The target is an HMA domain-containing protein, possibly just one domain of it: METKELKFKTNINCSGCVSKVKPFLDKLEGLEAWEVDTENPDKVLSVKISQATDEEIIDTIEEVGFEAELIKE

The starting binder is this nanobody: QVQLVESGGGLVQAGGSLRLSCAASGLPSDIAIMAWFRRAPGKEREFVAAILWFGDPTYYADSVKGRFTISRDHAKNTVSLQMNSLRPEDTAVYYCAATEWYYRGDYYTESQFDYWGQGTRVTVSA

Modelled complex:
């Protein structure tokens, strides 16, 4: 199954914050895997997607109450 | 370097119990899932149980639900598998595994895990 990896700068800054995001991300059917580097100053969220878009991921993070911005490189 | 070392395996009669432990060292702080897999003779490695870092939600293969309990001691960096009501078909080498990624679903595959122990043998006699 082919997937793409995207990265986002976020403000998900604590371990309890990651647990709040998980139920919302689990609802995105095109999001296959994710991780958050909370020790990174940018709190980088990395995702592996099959059919989700960066916009859907950002919307989901904002629904929880955090912010996300796609890292283009 | 990440090391996962399993212990607690052995020989037990059907209906008995064993408790497996997995001692972890060098794990990244971002470990998301720790799990147990097992390999019976002549078969592929199959998922047994998983525990997620946050909230400690647990997931089990259908064949072990109600009999096995996975738990974690965050202070000691250990994960345990309490195996009750053991059956001869539970005979296998049991492996501890870990990954930094959160995956959707309640069933996991070995390809999703990056860190592996060497395994501990469990034999359940009739």
């Amino acid at each position: 199954m082919e997937t793409k990896e995207l990265k986002f700068k976020t403000n998900i800054n604590c371990s309890g914050c990651v647990s709040k995001v998980k139920p919302f991300l689990d609802k995105l059917e095109g999001l296959e895997a994710w991780e958050v580097d909370t020790e990174n100053p940018d709190k980088v969220l990395s995702v592996k997607i099959s059919q989700a878009t960066d916009e859907e991921i950002i919307d989901t993070i904002e629904e929880v109450g955090f912010e996300a911005e796609l890292i283009k490189e | 370097q990440v090391q996962l070392v399993e212990s607690g395996g052995g020989l037990v009669q059907a209906g008995g119990s064993l408790r497996l432990s997995c001692a972890a060292s060098g794990l990244p702080s971002d470990i998301a899932i720790m799990a147990w897999f097992r390999r019976a003779p002549g078969k592929e490695r199959e998922f047994v149980a998983a525990i997620l870092w946050f909230g400690d939600p647990t997931y089990y293969a259908d064949s072990v639900k109600g009999r096995f309990t996975i738990s974690r001691d965050h202070a000691k960096n250990t994960v345990s598998l309490q195996m009750n009501s053991l059956r001869p078909e539970d005979t296998a080498v049991y492996y501890c595994a870990a990954t930094e990624w959160y995956y959707r679903g309640d069933y996991y595959t070995e390809s999703q895990f990056d860190y592996w122990g060497q395994g501990t043998r469990v034999t359940v006699s009739a």

Every structure and binding effect we look at is predicted by computation, and none is measured in a laboratory.

We begin with D30G in the nanobody's CDR1, counting residues sequentially along each chain, and predicted binding is essentially unchanged. The aspartate only grazes the target's V36, and glycine makes no lasting contact, so there seems to be little to lose. The starting sequence remains the working design, meaning the best so far, on which each new design is built and against which it is judged.

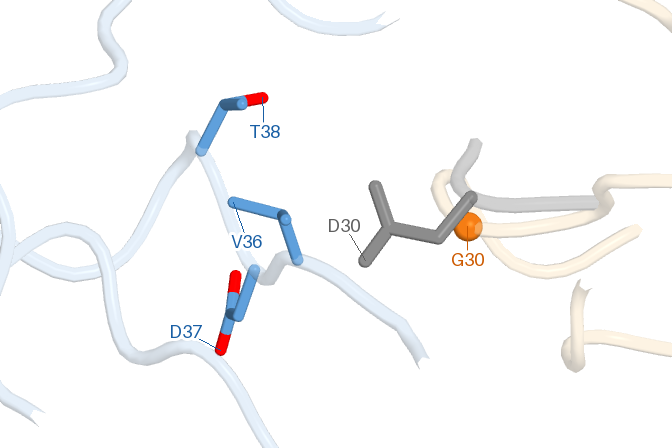
The binder's D30G swap, with the old side chain in gray, the new residue in orange, and target residues V36, D37 and T38 in blue. Only one of the repeated predictions is pictured each time, with dashes for its possible hydrogen bonds; the text counts only contacts that most of the models share.

Now take W101D, in CDR3. The modelled interaction gets much weaker. The tryptophan lies against A33, W34, E35, S46 and K48 on the target's strands, and with aspartate there is no reliable bound pose. A small, charged group probably cannot cover the surface that the broad indole ring covers, and it may also be repelled by E35. We keep W101.

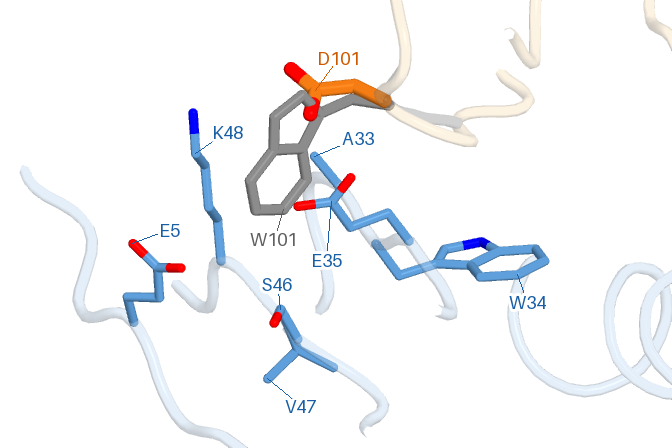
W101D, laid onto the working design's pose, with target residues including A33, W34, E35, S46 and K48.

Further along the loop, R104L is predicted to diminish binding. The arginine donates hydrogen bonds to the target's backbone at D26 and L28 and rests against E29. The leucine design cannot be placed with confidence, so we can only infer the cause: a hydrocarbon side chain has nothing to donate to backbone carbonyls. R104 stays.

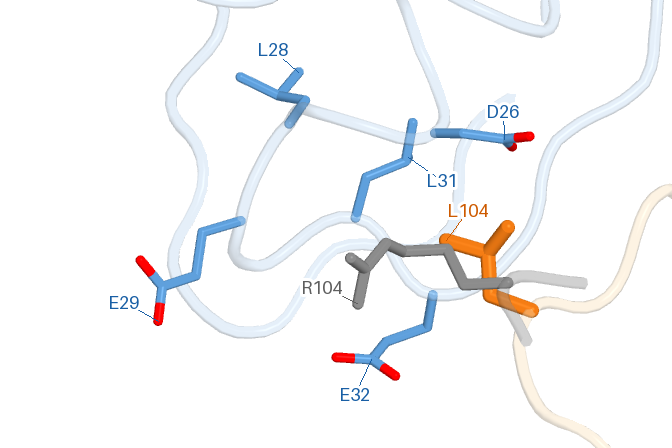
R104L beside target residues D26, L28, E29, L31 and E32.

What about exchanging one aromatic for another, with W101Y? That gives a predicted loss, though a smaller one than aspartate did. Where tryptophan spreads across the target's strands, the tyrosine design has no dependable pose. Its single ring may replace only part of the indole's surface, and we leave the swap behind.

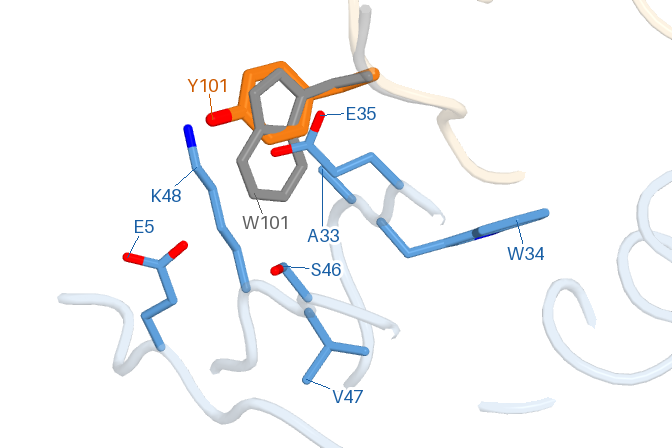
W101Y with the target's A33 to E35 and S46 to K48.

The next design pairs Y102E with Y103F, and the predicted effect is negative. The binder's Y102 sits against the target's V18, K22 and W34, with a backbone-to-backbone hydrogen bond to W34. Glutamate keeps the W34 contacts and forms a salt bridge with K22, but gives up V18. F103 still touches the target's A33 and adds a backbone hydrogen bond to K22, while the binder's R104 picks up the target's E32. Perhaps the ring at 102 is worth more than these additions, but we cannot separate the swaps here. Neither is kept.

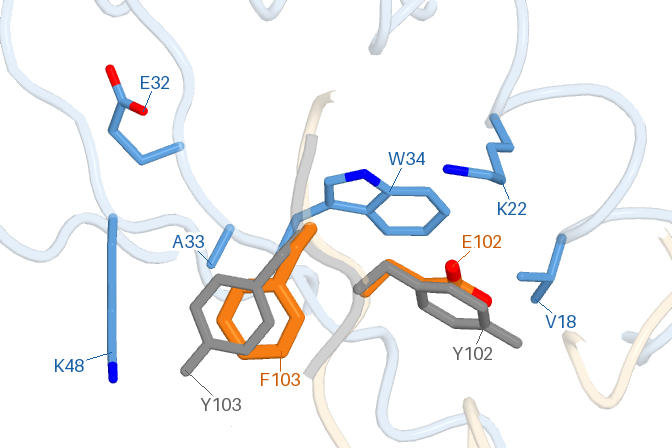
Y102E and Y103F among target residues including V18, K22, A33 and W34.

With R104G, the modelled interaction gets weaker. Glycine removes the side chain that reaches the target's backbone at D26 and L28, and no trustworthy pose emerges. Extra loop flexibility could contribute, but since leucine also falls short, the simpler reading is that both lack arginine's long reach and hydrogen-bonding tip. The working design is unchanged.

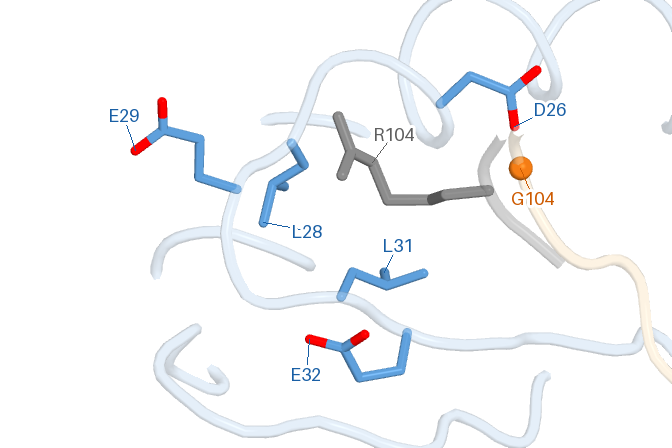
R104G near the target's D26, L28, E29, L31 and E32.

Combining E100I and W101Y gives a design that underperforms in silico. Isoleucine removes a negative charge that sits close to the target's E35, while tyrosine replaces the tryptophan on the strands, and the resulting pose is too uncertain to read. Because W101Y is a predicted loss by itself, we learn little about the isoleucine. We drop both.

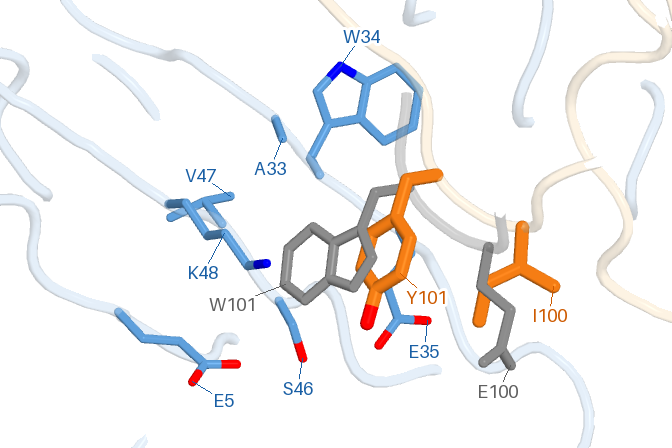
E100I and W101Y, with target residues including A33, W34, E35 and K48.

Next comes W101R, and the predicted loss is large. Arginine might in principle pair with the target's E35, yet no credible pose takes the place of tryptophan's packing. Either charge at this position does far worse, and tyrosine less badly, which suggests that a broad, largely nonpolar ring is what suits this patch. W101 remains.

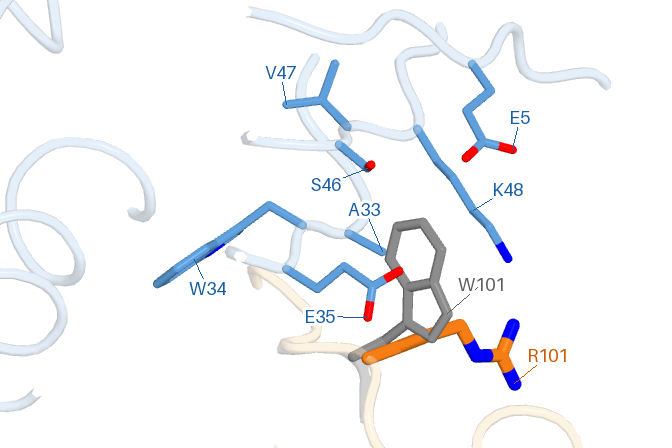
W101R, laid onto the working design's pose, facing the target's A33 to E35 and S46 to K48.

Now consider E100T, which is predicted to boost binding greatly. The binder's glutamate sits near the target's E35, acid against acid, whereas threonine hydrogen-bonds to it. Elsewhere, W101 gains its own hydrogen bond to E35, the binder's S29 settles against the target's E39, and the binder's F54 loses contact with the target's V18. The likely explanation is that a small, neutral donor turns a repulsion into an attraction. E100T enters the working design.

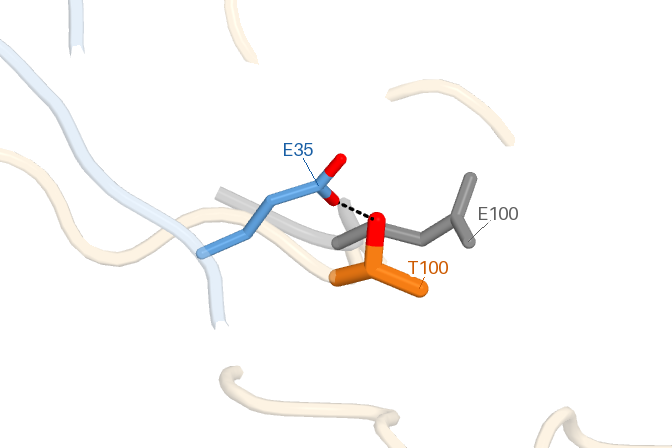
E100T next to the target's E35.

Over in CDR2, we have L52E together with F54T. The modelled interaction gets stronger. Leucine merely leans on the target's K22, while glutamate makes a salt bridge with it. At position 54, phenylalanine's contact with the target's S15 gives way to threonine's with S19, and the binder's Y102 lets go of the target's V18. Pairing an acid with that helix lysine is a plausible source of the gain, though this design cannot divide the credit. Both swaps are carried forward.

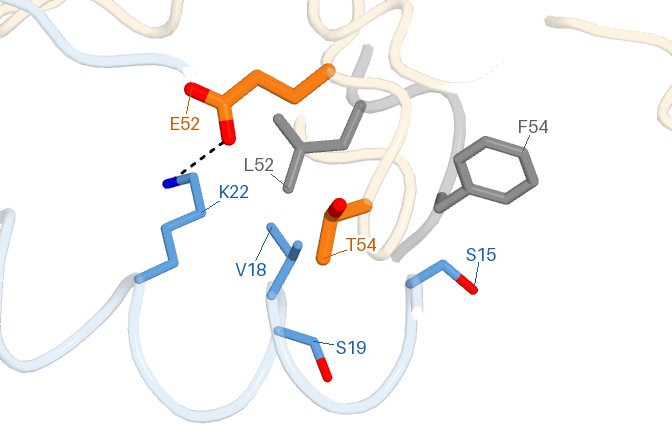
L52E and F54T with target residues S15, V18, S19 and K22.

For Y102M, the predicted effect is negative. Like tyrosine, methionine lies against the target's K22 and W34 and keeps the backbone hydrogen bond with W34, so the contacts don't explain the result. With glutamate also appearing here in a losing design, we might suspect that a flat, rigid ring fits better than a flexible chain. We hold on to Y102.

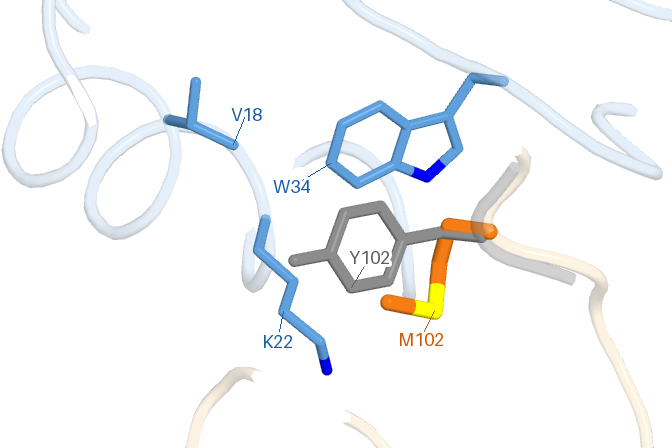
Y102M beside the target's V18, K22 and W34.

Back in CDR1, D30N brings a predicted gain. In the current working design, the aspartate lies near another negative charge, the target's D37. Asparagine is about the same size but neutral, and it hydrogen-bonds to the target's backbone at V36. Recall that glycine also removes the charge, to no effect, albeit in the starting sequence. That hints that the new bond matters, beyond any relief of repulsion. N30 joins the working design.

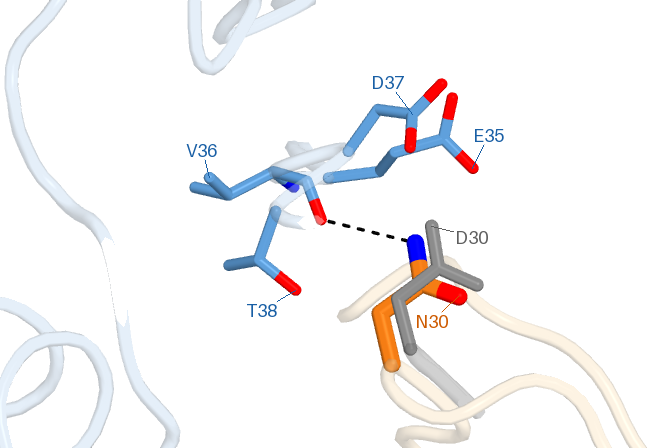
D30N alongside target residues E35, V36, D37 and T38.

Next door, S29R leaves the modelled interaction about where it was. Serine touches the target's E39 and hydrogen-bonds to it; arginine also touches it and makes a salt bridge instead. The cost of ordering a long side chain and drawing charges out of water may cancel the attraction. We stay with serine.

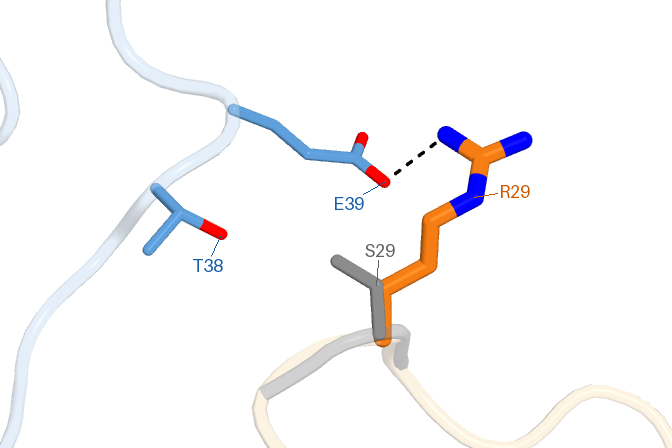
S29R with the target's T38 and E39.

The design carrying T100Y underperforms in silico. Tyrosine rests against the target's E35 without the hydrogen bond that threonine makes. The binder also loses the bonds from W101 to E35 and from N30 to the V36 backbone. A hydroxyl alone is apparently not enough: the bulky ring probably puts it in the wrong place and disturbs the neighbors. T100 is retained.

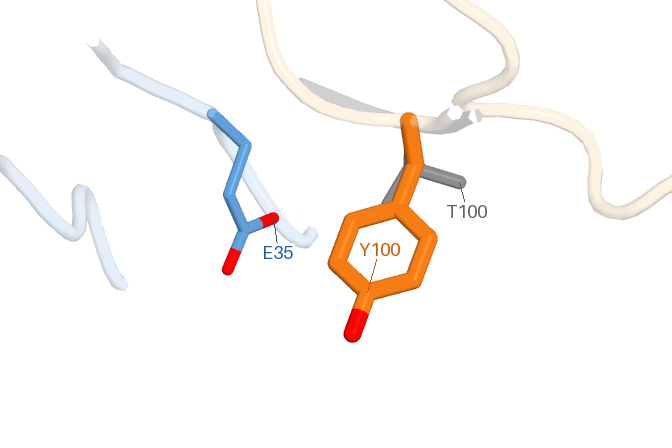
T100Y and the target's E35.

Now we pair E52S with Y103R, and the predicted effect is strongly negative. Serine only brushes the target's K22, so the salt bridge is gone. Arginine keeps tyrosine's contact with the target's A33 but brings a positive charge near its K48. The binder's T54 also loses a contact it has by now with K22, although Y102 regains V18. A lost attraction and a new repulsion could both contribute, and we cannot say in what proportion. Neither swap goes forward.

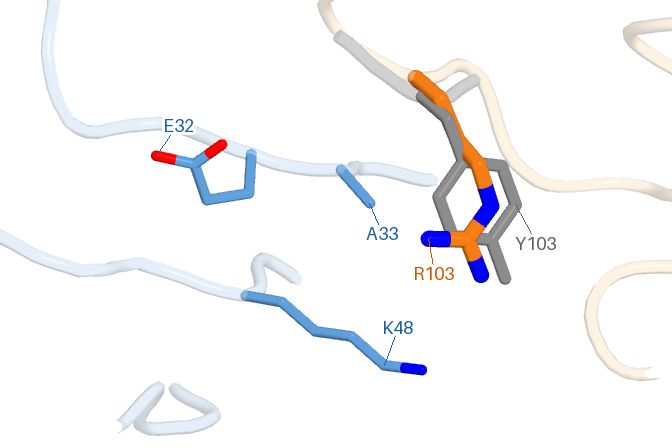
The Y103R swap with target residues E32, A33 and K48.

Suppose we make S29D. Predicted binding hardly moves. Serine's hydrogen bond and packing with the target's E39 are replaced by two acids close together, so the contacts alone would suggest a loss. Since arginine makes no real difference either, this position probably contributes little, perhaps because water screens its charge. The working design keeps S29.

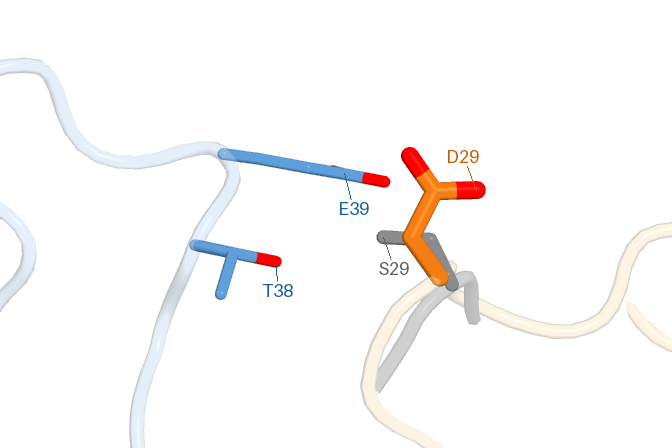
S29D near the target's T38 and E39.

Reversing a charge with E52K is predicted to diminish binding. The salt bridge to the target's K22 disappears, leaving one lysine close to another. This swap isolates position 52 and supports the idea that its charge matters, although it removes an attraction and adds a repulsion at once. E52 stays.

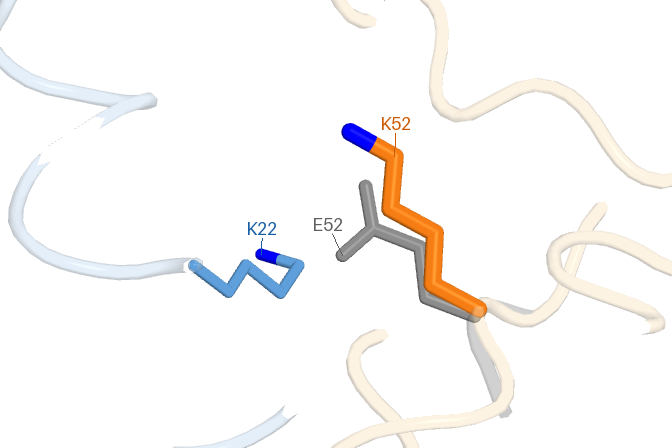
E52K opposite the target's K22.

The best design of the series therefore carries D30N, L52E, F54T and E100T. It far outperforms the starting nanobody in silico, and its interface is predicted with confidence.

Here is its sequence: QVQLVESGGGLVQAGGSLRLSCAASGLPSNIAIMAWFRRAPGKEREFVAAIEWTGDPTYYADSVKGRFTISRDHAKNTVSLQMNSLRPEDTAVYYCAATTWYYRGDYYTESQFDYWGQGTRVTVSA

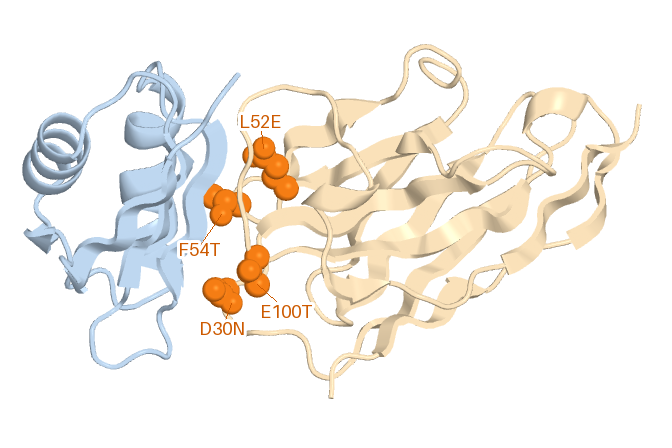
The whole final complex, with the target in pale blue, the binder in pale orange, and the side chains that differ from the start as orange spheres.

So what does this target want from a binder? The predictions favor an interface carried by CDR3. They favor tryptophan at 101 to cover the target's strands, tyrosine at 102 against its K22 and W34, and arginine at 104, which in the best design hydrogen-bonds to the target's backbone at D26, L28, L31 and E32. Tyrosine at 103 rests on the target's A33, though it is never varied alone.

Around that core, they favor side chains matched to the local charge: a small, neutral hydrogen-bonding residue such as threonine at 100 for the target's E35, asparagine at 30 for its V36 backbone, and glutamate at 52 for its K22, accompanied by threonine at 54, whose own contribution is unknown. Position 29 tolerates either charge.

For predicted binding, avoid a charged or smaller side chain at 101, giving up the ring at 102 or the arginine at 104, and an acid or a bulky ring at 100. Avoid a positive charge at 52 and, less certainly, at 103. And weigh any new salt bridge against what it replaces, because in these models it does not guarantee a gain.